The starting design was a 63-residue minibinder that rested its second and third helices against a WbuC-family cupin fold metalloprotein from Halobacteriovoraceae.

Target sequence: MGAEFSKEDIVVVNKELFSSLKSKAEKEKLKRFRLCLHKDHESPIQEMIIAINHMSYVQPHRHPGGRVESYSILEGELDVFIFDEEGKIKDLITLSSQGSSRILRIENNNWHMPIAKSEWAVYHEILEGPFVKDEVVEYADWAPEQDSKNAYSYRKELYGI

Starting binder: NEDEEYKKKLEEMLEAVKKGGVDGEFLEEAEAYAMELLENSEDEEVIDIAKELLDRILFVRAR

Computed backbone of the complex, before any changes:
């Protein structure tokens, strides 16, 4: 899994870190990598800096149990699709580090999928903790699995092209 | 061999799409070629390059 944990009490998130995370993400099959800023699963705030490539397919998912999640774009552009229970698009939000929309808050059972709209996107993610193993992420059955050959056709359909 | 020919052509198309300046007809041909190989090839390298080409085509078209 493409992740590391910070051991520092004070962490500066800067362009050098963005470059480092993108280099690590490029080596991952999933083309994404995260730096966890929280110390462990017990942290009331689960917090990550994520580098994601335009090629990275993130299966639509949700966080059951009423958990709050926020995305803040730090570099590039990130599209976030919001789906209804049947997998139909309810909304598409574009977060851009050079635009007006920079933060998206997602609460309780909303199906969502981030996808980099730029070559790379780097974003800050906060998820309500504590992290209870195997109960925090639910993947949508109506969408292709992470490694599916259907991921291209699915994404093409979502963009209407 | 066949698989080597497929990989070479996929890589040439991928480089062309990355370089830019290709027209819509080129993108349609590259997509069709990559989709055919993705569906029918048993060679993992052919499949991987086809996926990368398709992802790059999507990136270009979604702009």
């Amino acid at each position: 899994m493409g992740a590391e944990f910070s051991k520092e009490d004070i962490v500066v998130v800067n362009k050098e870190l963005f470059s480092s995370l993108k280099s690590k993400a490029e080596k991952e099959k999933l083309k994404r990598f995260r730096l966890c800023l929280h110390k462990d699963h017990e942290s009331p705030i689960q917090e990550m800096i994520i580098a994601i490539n335009h090629m990275s397919y993130v299966q639509p998912h949700r966080h059951p149990g009423g958990r709050v999640e926020s995305y803040s774009i730090l570099e590039g552009e990130l599209d976030v699709f919001i789906f209804d229970e049947e997998g139909k698009i309810k909304d598409l939000i574009t977060l851009s580090s050079q635009g007006s929309s920079r933060i998206l808050r997602i609460e309780n059972n909303n199906w969502h999928m981030p996808i980099a709209k730029s070559e790379w996107a780097v974003y800050h993610e906060i998820l309500e903790g504590p992290f209870v193993k195997d109960e925090v992420v639910e993947y949508a059955d109506w969408a292709p699995e992470q490694d599916s050959k259907n991921a291209y056709s699915y994404r093409k359909e979502l963009y209407g092209i | 061999n066949e698989d080597e020919e497929y990989k070479k052509k996929l890589e040439e198309m991928l480089e062309a799409v990355k370089k830019g300046g290709v027209d819509g007809e080129f993108l349609e041909e590259a997509e069709a070629y990559a989709m055919e190989l993705l569906e029918n090839s048993e060679d993992e390298e052919v499949i991987d390059i086809a996926k990368e080409l398709l992802d790059r085509i999507l990136f270009v078209r979604a702009r």

All structures and binding changes described here were computed, not observed in experiments. Binder residues Glu31, Met35, Leu54 and Leu58 gathered around Tyr152 on a target helix, while the binder's Phe59 lay against target loop residues His54, Ser118 and Glu119. This design was the first baseline, and all changes were made to the binder.

The first variant changed tyrosine 6 to aspartate, glutamate 39 to methionine and alanine 62 to isoleucine. Tyr6 and Glu39 had no stable target contacts, and Ala62 grazed target Lys117 and Ile161. Computed against the baseline, the result was strongly positive for binding, and all three changes were kept. Met39 met target Lys149 and Ile62 met target Tyr159, suggesting a benefit from added nonpolar contact, although neither was tested alone.

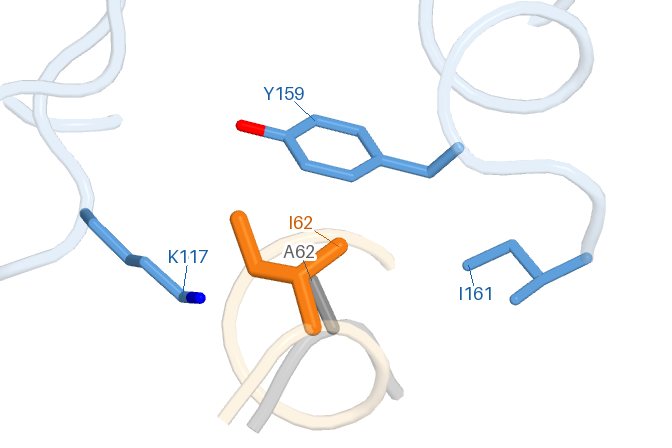
Alanine 62 to isoleucine, with the old side chain gray, the new one orange, and target Lys117, Tyr159 and Ile161 blue. Throughout, dashed lines are the polar contacts of just the one model drawn; some don't hold up in repeat predictions, and the text doesn't count them.

Phenylalanine 59 to tyrosine altered the ring lying against target His54, Ser118 and Glu119. It was of interest because it improved predicted binding, giving a new baseline. Tyr59 kept those contacts and, along with Ile62, now pressed against target Lys117. A hydroxyl-bearing ring may suit this polar loop surface.

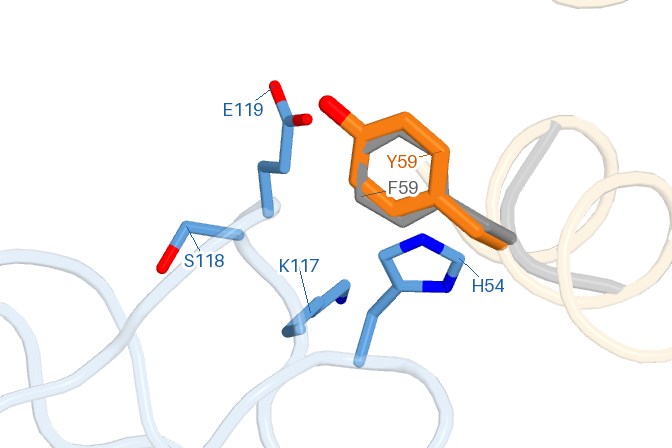
Phenylalanine 59 to tyrosine, beside target His54, Lys117, Ser118 and Glu119.

Leucine 38 to valine, isoleucine 47 to valine and lysine 51 to proline came together. Leu38 had held target Lys149 through packing and a backbone hydrogen bond, while Ile47 and Lys51 had grazed target Lys149 and Asp147, respectively. The set greatly weakened predicted binding. Val38 lost the hydrogen bond, and proline may have strained the third helix.

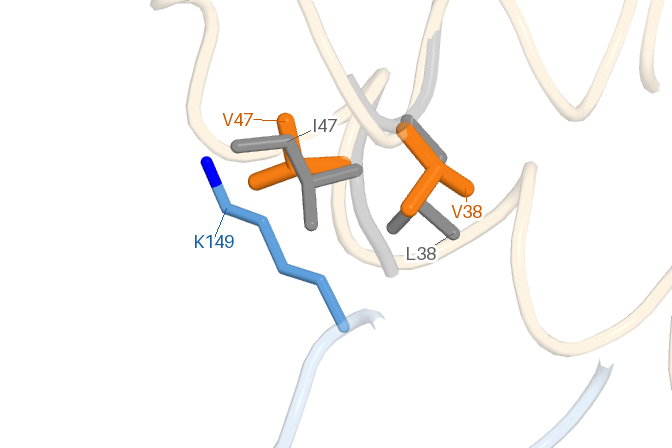
Leucine 38 and isoleucine 47, each changed to valine, near target Lys149.

Aspartate 6 to tyrosine restored the original residue at a first-helix position away from the interface. Modelled in complex, the variant seemed no different as a binder, and Asp6 stayed. The earlier gain therefore probably came from Met39, Ile62 or both.

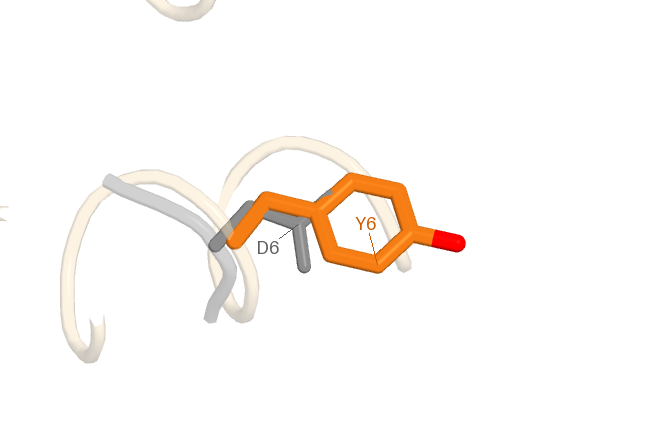
Aspartate 6 to tyrosine, with no target residue close enough to draw.

Lysine 19 to alanine was combined with tyrosine 59 to leucine and isoleucine 62 to threonine. Lys19 had no stable target partner, Tyr59 lay on the target loops, and Ile62 touched target Lys117 and Tyr159. The computed outcome was negative for binding. Positions 59 and 62 both lost Lys117, and Leu59 also lost target Glu119, so the smaller side chains probably covered this patch less well.

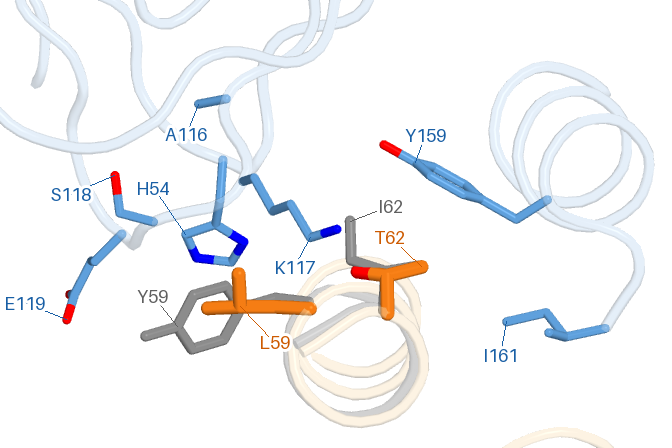
Tyrosine 59 to leucine and isoleucine 62 to threonine, with target residues including His54, Lys117, Glu119 and Tyr159.

Glutamate 31 to proline replaced a residue that hydrogen-bonded to target Tyr152 and formed a salt bridge with target Lys156. It was notable for sharply impairing predicted binding. Pro31 still touched Tyr152 but made neither polar interaction, and it may also have distorted the second helix.

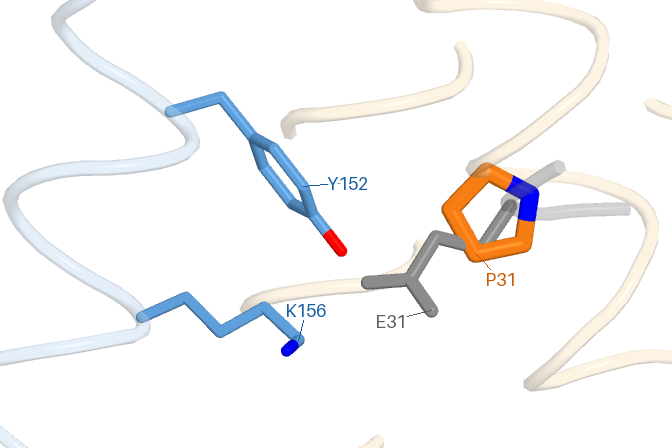
Glutamate 31 to proline, beside target Tyr152 and Lys156.

Arginine 63 to lysine, where the binder's end brushed target Lys117, had essentially no effect on predicted binding. Lysine kept both the charge and the marginal contact, and the baseline retained arginine.

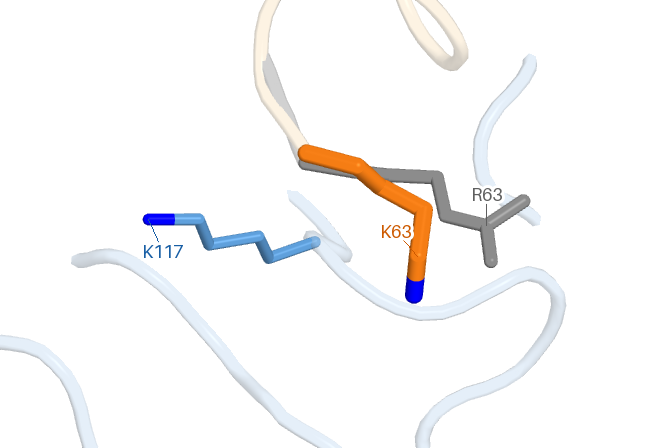
Arginine 63 to lysine, near target Lys117.

Another variant changed methionine 39 to arginine, aspartate 55 to threonine and arginine 61 to leucine. On the target, Met39 had touched Lys149, Asp55 had engaged His54, Met55 and Arg155, and Arg61 had lain against Ile161 near Lys156. In the model, this appeared a much weaker binder. Thr55 lost the Arg155 salt bridge and the backbone hydrogen bond to His54, and Arg39 scarcely reached the like-charged Lys149. Either change could have contributed.

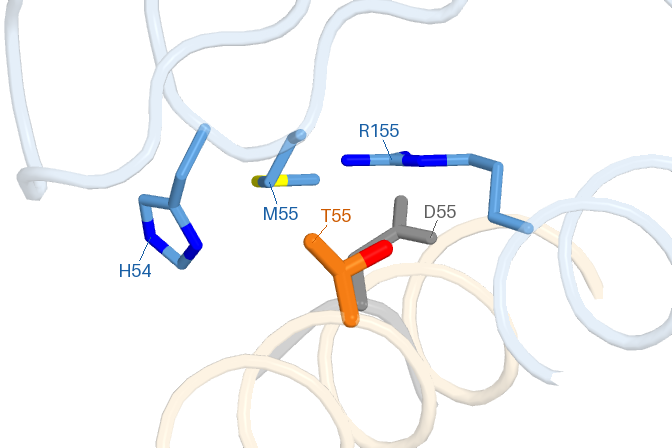
Aspartate 55 to threonine, beside target His54, Met55 and Arg155.

Tyrosine 59 to tryptophan enlarged the ring contacting target His54 and Lys117 through Glu119. Relative to the baseline, the computed effect on binding was negative. Trp59 hydrogen-bonded to the Lys117 backbone, but neither it nor Ile62 packed against that residue any longer. The bulkier ring probably fitted the loop less well.

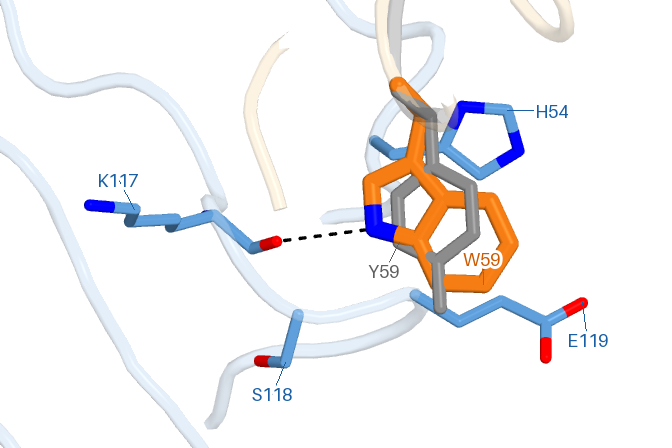
Tyrosine 59 to tryptophan, beside target His54, Lys117, Ser118 and Glu119.

Leucine 54 to isoleucine reshaped a side chain resting on target Tyr152. It merited attention because predicted binding fell steeply. Ile54 still touched Tyr152, so the contacts did not explain the loss, though branching nearer the backbone may have disturbed the helix or its fit.

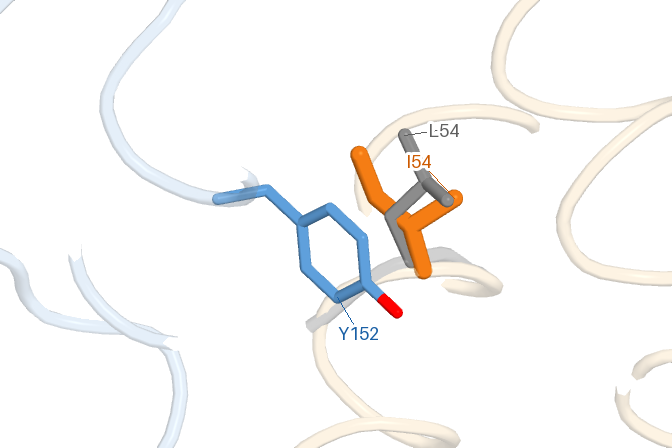
Leucine 54 to isoleucine, beside target Tyr152.

Glutamate 52 to alanine, leucine 58 to methionine and tyrosine 59 to aspartate all fell in the third helix. Glu52 had touched target Met55, Leu58 target Tyr152 and Arg155, and Tyr59 the target loops. Together they greatly weakened predicted binding. The binder could not be placed reliably, leaving no new contacts to interpret.

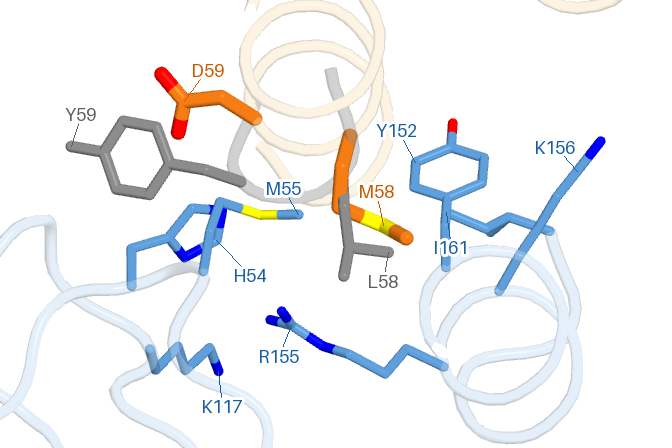
Leucine 58 to methionine and tyrosine 59 to aspartate, with target residues including His54, Lys117, Tyr152 and Arg155.

Isoleucine 47 to tyrosine enlarged a residue that only skimmed target Lys149. The modelled variant seemed to bind about as well as the baseline and was not kept. Tyr47 made fuller contact with Lys149, and the backbone hydrogen bond to that residue passed from Leu38 to Met39, apparently without net benefit.

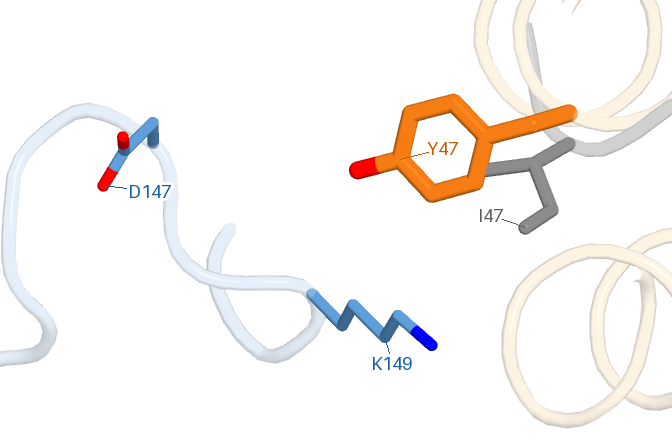
Isoleucine 47 to tyrosine, near target Asp147 and Lys149.

Leucine 54 to glutamine accompanied arginine 56 to glutamate and arginine 63 to glutamine. Leu54 had touched target Tyr152, Arg56 target His54 and Glu119, and Arg63, faintly, target Lys117. The computed result was strongly negative for binding. The binder shifted, bringing Glu56 to target His41 and Gln63 to target Arg34, while Gln54 had no stable partner. Losing the leucine's packing or the Glu119 salt bridge may have unseated it.

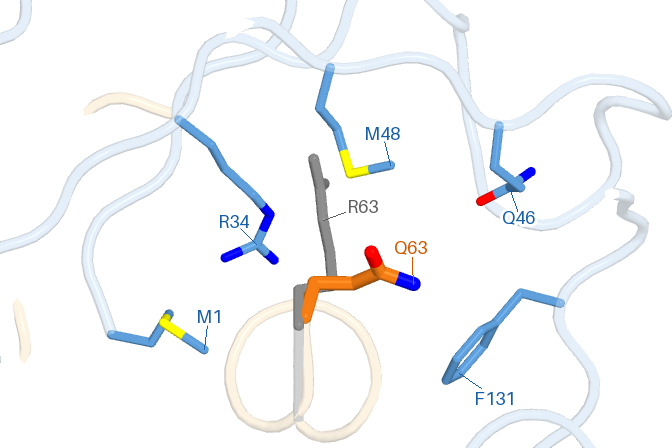
Arginine 63 to glutamine, with the old binder overlaid on the new pose near target Met1, Arg34, Gln46, Met48 and Phe131.

Aspartate 55 to glycine removed the side chain that lay on target Met55 and paired with target Arg155. Modelled with the target, the variant appeared a weaker binder. Only the backbone hydrogen bond to target His54 survived, suggesting that the side-chain contacts mattered, although glycine can also loosen a helix.

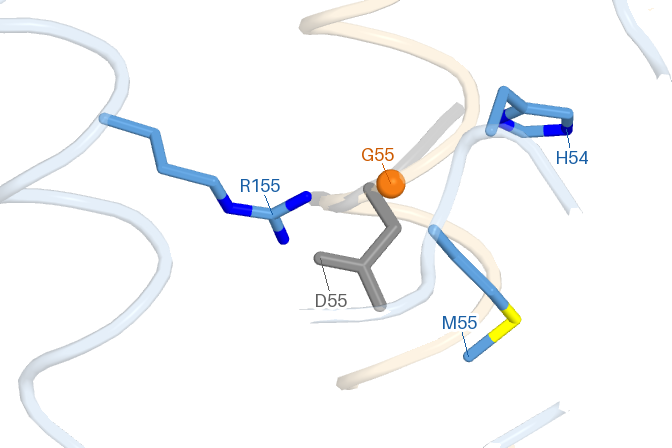
Aspartate 55 to glycine, beside target His54, Met55 and Arg155.

Leucine 54 to tryptophan put a large ring at a position facing target Tyr152. It was noteworthy because it severely impaired predicted binding. Trp54 reached target Ser153 and Lys156 and hydrogen-bonded to the Tyr152 backbone, but binder Glu31 lost its hold on Tyr152. The added bulk seemingly disrupted a better arrangement.

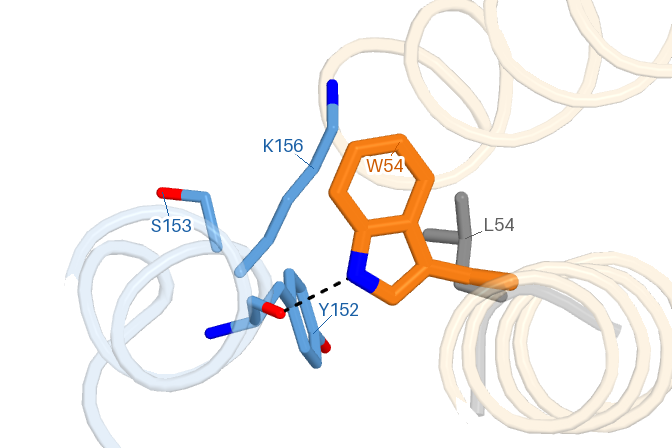
Leucine 54 to tryptophan, beside target Tyr152, Ser153 and Lys156.

Leucine 38 to phenylalanine, at a contact with target Lys149, left predicted binding about the same and was not kept. Phe38 preserved both the packing and the backbone hydrogen bond, which may explain the tolerance.

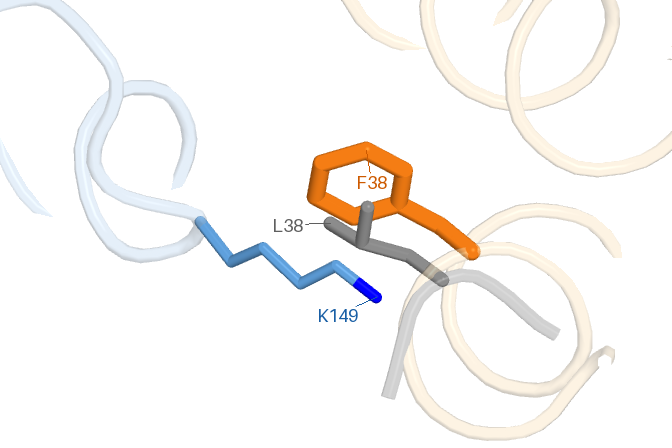
Leucine 38 to phenylalanine, beside target Lys149.

The best design overall was the second variant, carrying Asp6, Met39, Tyr59 and Ile62. Its interface was modelled with confidence, and its predicted binding was far better than that of the starting design.

Final binder: NEDEEDKKKLEEMLEAVKKGGVDGEFLEEAEAYAMELLMNSEDEEVIDIAKELLDRILYVRIR

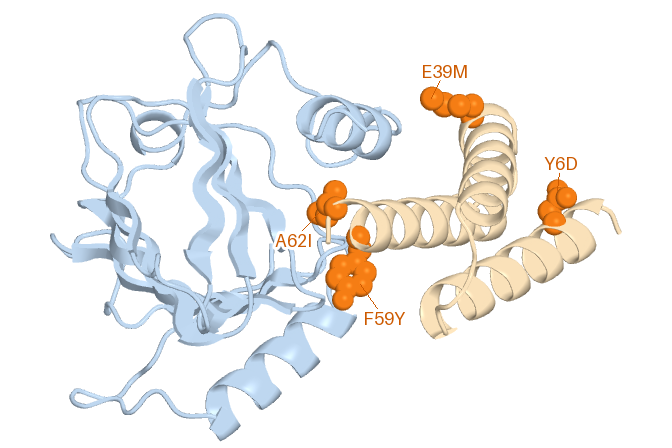
The final complex, with the target pale blue, the binder pale orange and the side chains that differ from the start as orange spheres.

The predictions favored a binder that surrounded target Tyr152 with nonpolar Met35, Leu54 and Leu58 and a hydrogen-bonding Glu31. Position 54 appeared to need leucine's particular shape. Around this core, they favored complementary charges, with binder Glu31, Asp55 and Arg56 facing target Lys156, Arg155 and Glu119, respectively. Tyrosine was the best residue tried at 59, and nonpolar Met39 and Ile62 were supported as a pair. Position 38 accepted leucine or phenylalanine, and positions 6, 47 and 63 tolerated the single changes tried. The predictions argued against prolines in the interface helices, removing salt bridges, and tryptophan at 54 or 59, where new contacts came at the cost of existing ones.